Student: The target is a DUF6314 family protein from Rhodobacterales: MSAFQGRWLFRRQVCDSNGVVTARAEGTLSFTPDRDGLEAMEISDLRLPGQAPIRGERRTLWRQDGAGIAVFFGDGRPFHRFDPSAEQPGARHDCAPDLYRVIYDFSAWPIWSSCWRVTGPRKDYVMRSRHARDSAALASDGESGQDKKNRQETWEWPEQ

The starting nanobody, numbered sequentially, is: EVQLVESGGGLVQPGGSLRLSCAASGVSGNNYIMGWFRQAPGKGREFVATHTSRRKRDRTNYADSVKGRFTISRDNAGNSVYLQMNSLRAEDTAVYYCLFLGVSHGRDIFVNLYWGQGTQVTVSS

Tutor: All structures and mutation effects here come from computational prediction, not measurement.

Student: How would aspartate 108 to tyrosine with leucine 113 to glutamate, both in CDR3, change predicted engagement?

Tutor: It weakens sharply, with no reliable binding arrangement. In the parent, Asp108 forms a salt bridge with target Lys123, and Leu113 rests against target Thr22 and Tyr125. Added bulk at 108 or charge at 113 could be responsible.

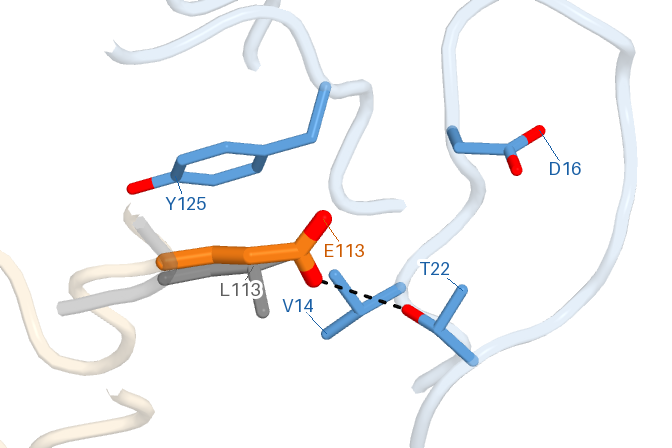
Leucine 113 to glutamate near target Thr22 and Tyr125, with the old side chain gray, the new orange and target residues blue. Only one of the repeated predictions is pictured each time, with dashes for its possible hydrogen bonds; the text follows the consensus of the predictions, so the two can differ.

Student: What affinity change is expected from asparagine 31 to valine, arginine 54 to serine and leucine 113 to serine?

Tutor: A large decrease, again without a dependable pose. Asn31 in CDR1 and Arg54 in CDR2 only graze the target, so losing the nonpolar Leu113 is the likeliest cause, though it isn't isolated.

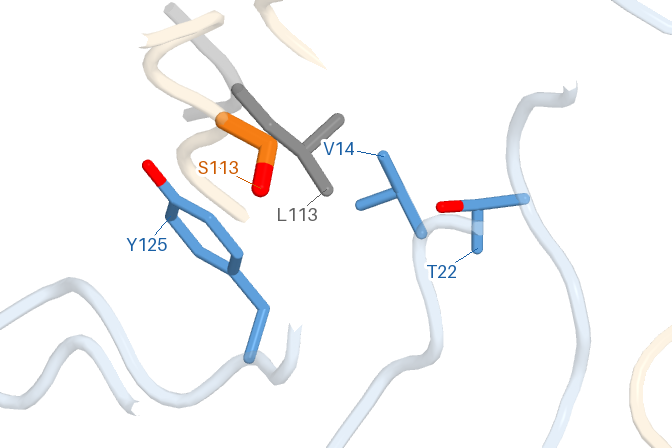
Leucine 113 to serine beside target Val14, Thr22 and Tyr125.

Student: True or false: threonine 52 to leucine, in CDR2, changes predicted binding very little.

Tutor: False; it improves, and this mutant becomes the parent. Threonine hydrogen-bonds to target Gln51, whereas leucine lies against both Gln51 and Ala52. Binder Arg59 also gains a backbone hydrogen bond to Gln51. Covering this target loop seems worth more than threonine's bond.

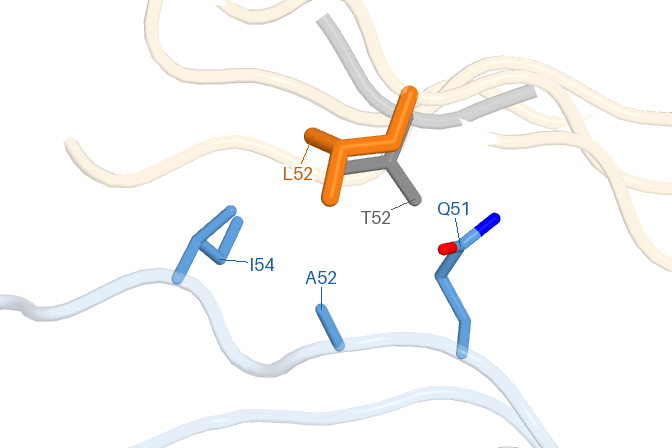
Threonine 52 to leucine beside target Gln51, Ala52 and Ile54.

Student: How would leucine 52 to valine alter modelled engagement?

Tutor: It weakens, so leucine stays. Valine keeps target Gln51 but loses Ala52. Like threonine, it is short and branches near the backbone, suggesting that this position needs reach as well as nonpolar character.

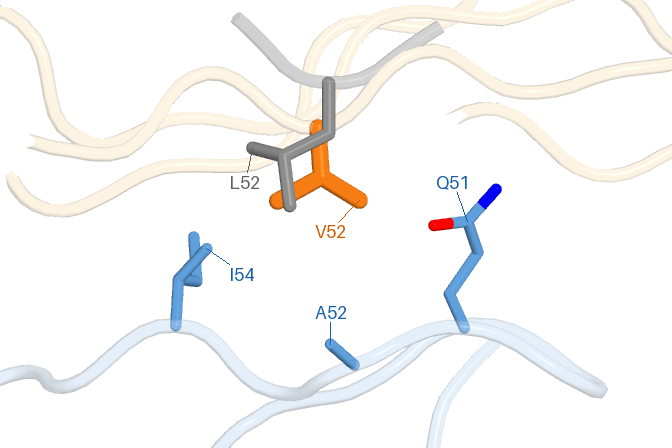
Leucine 52 to valine beside target Gln51, Ala52 and Ile54.

Student: What is expected of affinity with leucine 99 to threonine and valine 111 to glutamine, in CDR3?

Tutor: A large drop. Leu99 sits against target Leu48, which threonine hardly reaches. Val111 touches target Leu46 and Met127, while glutamine keeps only Leu46. Both mutations put polar groups against a greasy surface, which probably explains the loss.

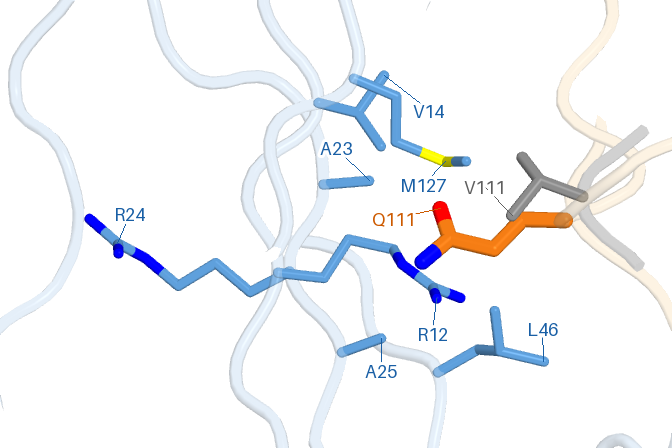
Valine 111 to glutamine near target Val14, Leu46 and Met127.

Student: True or false: threonine 50 to phenylalanine, in CDR2, makes little difference to predicted binding.

Tutor: False; it deteriorates badly, leaving no trustworthy pose. Thr50 touches target Leu48 and hydrogen-bonds to target Gln51. Phenylalanine cannot make that bond, and its ring may not fit.

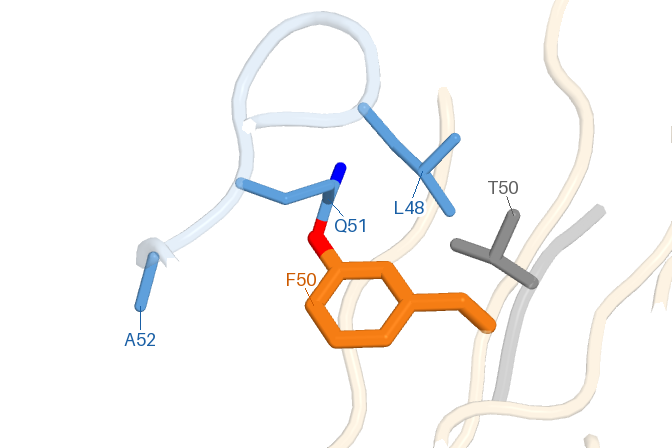
Threonine 50 to phenylalanine beside target Leu48, Gln51 and Ala52.

Student: How would isoleucine 109 to leucine, phenylalanine 110 to leucine and asparagine 112 to aspartate affect computed engagement?

Tutor: It strengthens, giving a new parent. Residue 109 keeps target Tyr100 and trades Phe79 for Trp116 and Met127. Residue 110 keeps target Glu42, giving up neighbours including Arg12 and Met127 for Gly56 and Glu57. Asn112 only brushes target Lys123, whereas aspartate forms a salt bridge. Better fit and charge pairing are both plausible, but no mutation can be credited alone.

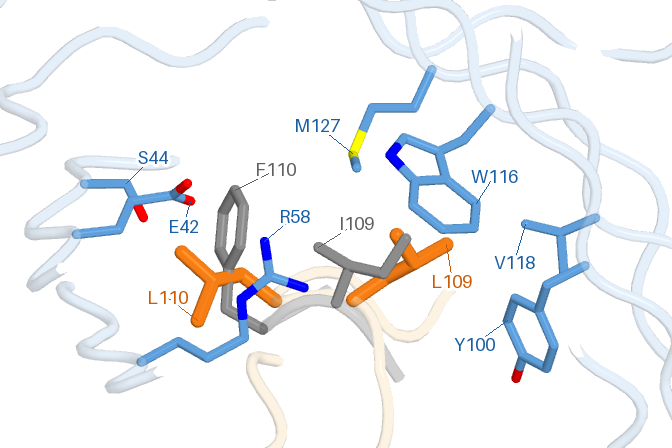
Isoleucine 109 and phenylalanine 110, each to leucine, near target Glu42, Tyr100, Trp116 and Met127.

Student: What affinity change is expected for histidine 105 to proline with leucine 113 to valine?

Tutor: A steep decrease. His105, in CDR3, touches target Gly56 and Glu57 and hydrogen-bonds to the latter's backbone. Proline makes no lasting contact and may distort the loop. Val113 still meets target Tyr125, so the contacts point more toward the proline, without proving it.

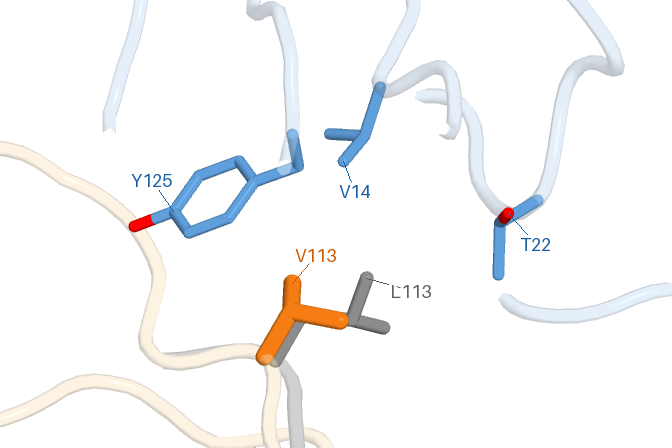
Leucine 113 to valine beside target Val14, Thr22 and Tyr125.

Student: True or false: valine 103 to leucine, in CDR3, hardly alters predicted binding.

Tutor: False; it deteriorates greatly. Leucine keeps valine's contacts with target Ile54, Arg55 and Gly56 and adds Leu46, but binder Leu110 loses target Glu57 and binder Leu52 loses target Gln51. Perhaps the longer side chain displaces its neighbours; the contacts don't explain so large a loss.

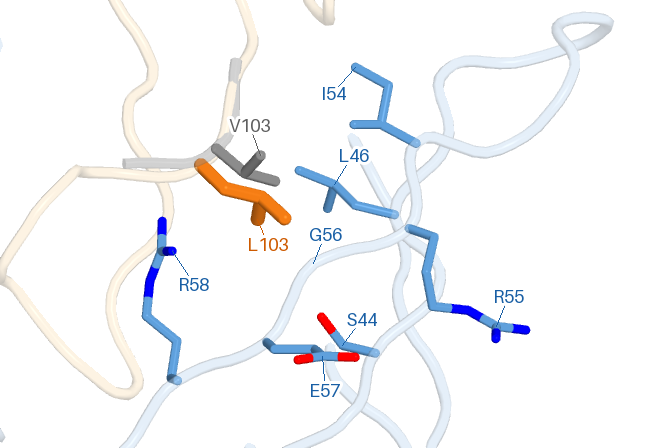
Valine 103 to leucine near target Leu46, Ile54, Arg55 and Gly56.

Student: How would arginine 107 to serine with aspartate 108 to glycine shift predicted engagement?

Tutor: It strengthens, and this becomes the parent. Arg107 lies near the likewise positive target Lys123, while serine just skims target Phe73 and Arg77. Gly108 gives up aspartate's contacts with target Phe73, Phe79, His93 and Tyr100 but keeps the backbone hydrogen bond to Arg58. The pair may relieve repulsion and spare an acid from sitting among aromatic rings.

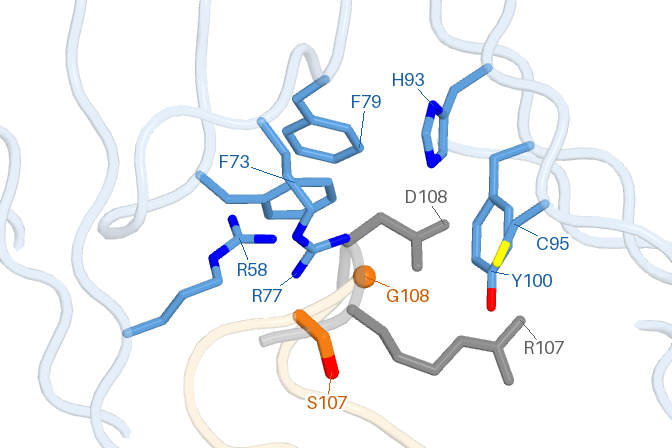
Arginine 107 to serine and aspartate 108 to glycine near target Arg58, Phe73, Arg77 and Tyr100.

Student: What is the expected affinity change for arginine 54 to tyrosine?

Tutor: A decrease. The arginine has no persistent target contact, and tyrosine reaches target Ile54. However, binder Asn31 loses its hydrogen bond to the backbone of target Arg55, and binder Ile33 loses target Gln51. The ring may unsettle neighbouring CDR1.

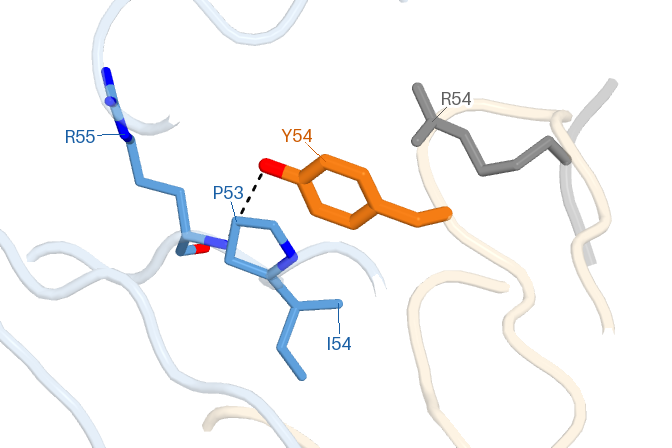
Arginine 54 to tyrosine near target Pro53, Ile54 and Arg55, with the old binder laid onto the new pose.

Student: True or false: glycine 102 to aspartate with serine 107 to glycine leaves predicted binding much the same.

Tutor: False; it falls steeply, and no convincing pose emerges. Gly102, in CDR3, lies just at target Leu46 and Ile54, an unwelcoming place for a charge. Removing Ser107's light contacts and loosening the loop could also contribute.

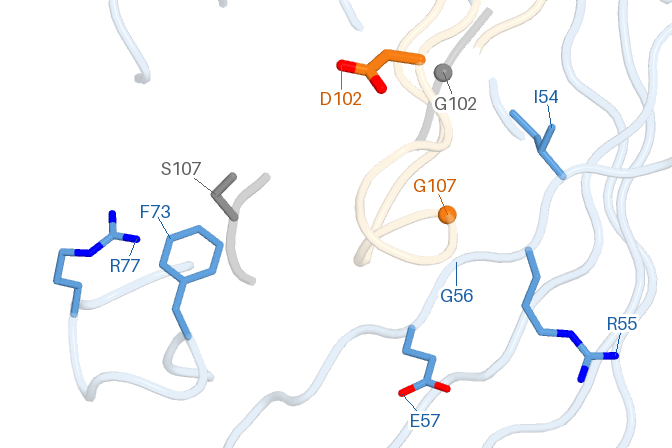
Glycine 102 to aspartate and serine 107 to glycine near target Ile54, Phe73 and Arg77, with the mutant laid onto the parent's pose.

Student: How would tyrosine 32 to threonine, isoleucine 33 to tryptophan and serine 107 to glutamate change modelled engagement?

Tutor: It weakens. Residue 32 loses a faint contact with target Ile54. Trp33 keeps target Leu48 and Gln51 but exchanges Ile54 for Ala52, hydrogen-bonding to its backbone. Glu107 gains a salt bridge with target Arg77. Those new bonds apparently don't offset disturbing CDR1, where Asn31 again loses its hydrogen bond.

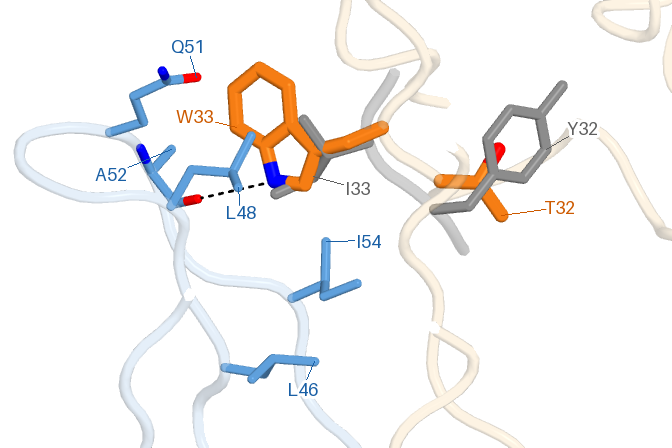
Tyrosine 32 to threonine and isoleucine 33 to tryptophan near target Leu48, Gln51, Ala52 and Ile54.

Student: What affinity change is expected when arginine 54 to tyrosine is paired with leucine 110 to methionine?

Tutor: A decrease. Tyr54 finds no stable partner here. Met110 keeps leucine's current neighbours, target Glu42, Gly56 and Arg58, and adds Glu57, while framework Phe37 and Phe47 lose target Thr22 and Pro49, respectively. Tyrosine alone is already unfavorable, so methionine may not be at fault.

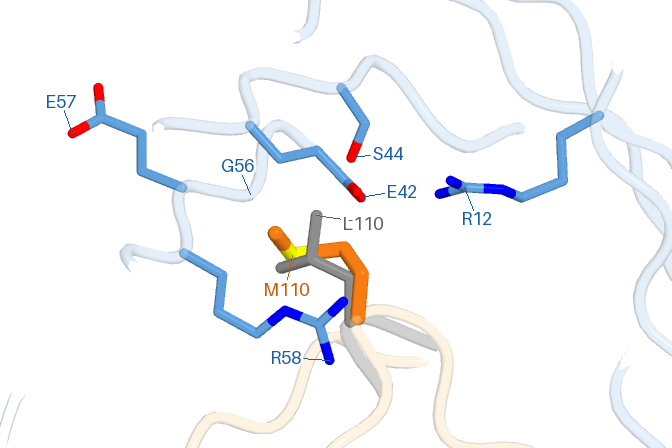
Leucine 110 to methionine near target Glu42, Gly56, Glu57 and Arg58.

Student: True or false: glycine 102 to glutamate with aspartate 112 to threonine has little predicted effect.

Tutor: False; binding deteriorates sharply. Glu102 makes no consistent contact, and neighbouring Leu101 loses target Ala23 and Leu48. Thr112 touches target Lys123 but cannot form the salt bridge. Either could matter, although both mutants with an acid at 102 fare badly.

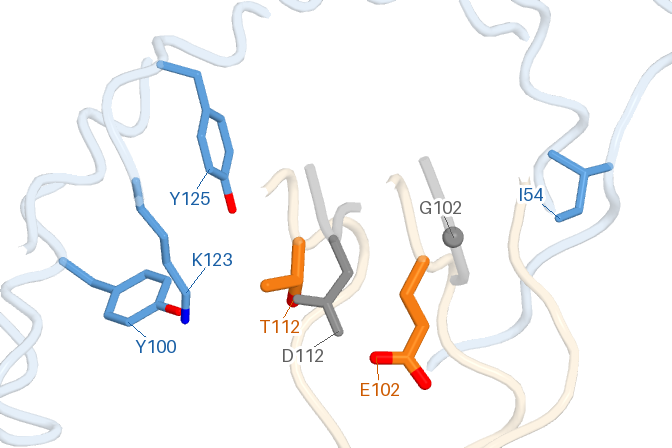
Glycine 102 to glutamate and aspartate 112 to threonine near target Ile54 and Lys123.

Student: How would isoleucine 33 to lysine with leucine 109 to tyrosine affect predicted engagement?

Tutor: It weakens greatly. Lys33 keeps target Ile54 and hydrogen-bonds to the backbone of Ala52, but loses Leu48 and Gln51. Tyr109 leaves target Trp116 and Met127 for a patch including Phe73, Phe79 and His93. Both abandon nonpolar contacts, which the new ones seemingly cannot replace.

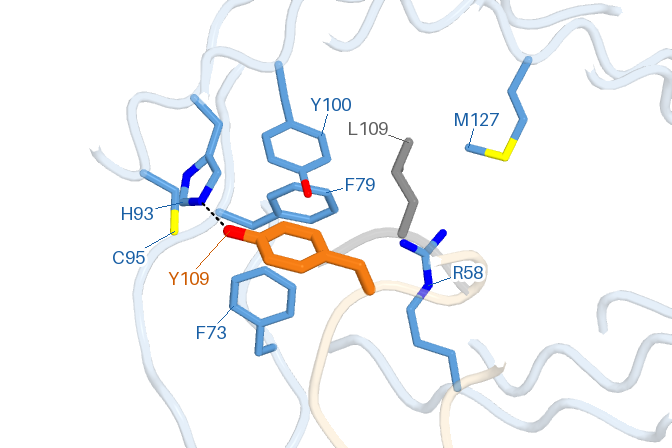
Leucine 109 to tyrosine near target Phe73, Phe79, His93, Tyr100 and Met127.

Student: Which design comes out best?

Tutor: The one carrying Leu52, Ser107, Gly108, Leu109, Leu110 and Asp112. It has a confidently modelled interface and is predicted to bind far better than the start: EVQLVESGGGLVQPGGSLRLSCAASGVSGNNYIMGWFRQAPGKGREFVATHLSRRKRDRTNYADSVKGRFTISRDNAGNSVYLQMNSLRAEDTAVYYCLFLGVSHGSGLLVDLYWGQGTQVTVSS

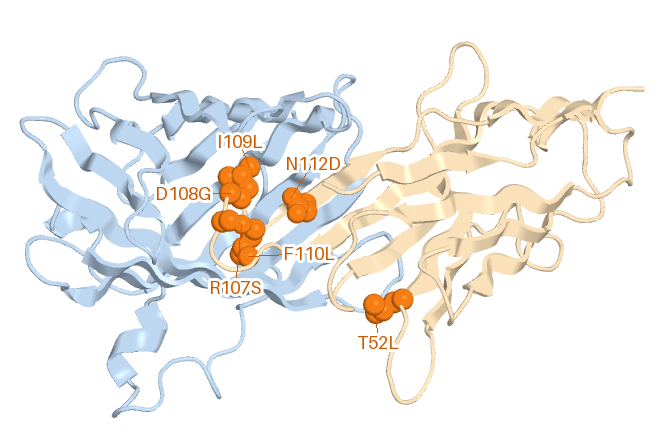
The final complex, with the target pale blue, the binder pale orange and side chains differing from the start as orange spheres.

Student: What does this target want from a binder?

Tutor: The predictions favor moderately sized nonpolar side chains. Binder Ile33, Leu99, Leu101, Val103 and Val111 cover the surface around target Leu46, Leu48 and Ile54. Binder Leu109 meets target Tyr100, Trp116 and Met127, Leu110 lies by target Gly56, and Leu113 by target Tyr125. Around target Gln51, the binder does best with threonine at 50 and leucine's reach at 52. Small residues at 107 and 108 and an acid at 112, facing target Lys123, are also favored, though only as parts of combinations.

The predictions discourage extra bulk at binder positions 50 and 103, shortening 52 and tyrosine at 54. Less certainly, they discourage acids at 102, proline at 105 and polar replacements for the nonpolar residues. An added contact helps only if the surrounding fit survives.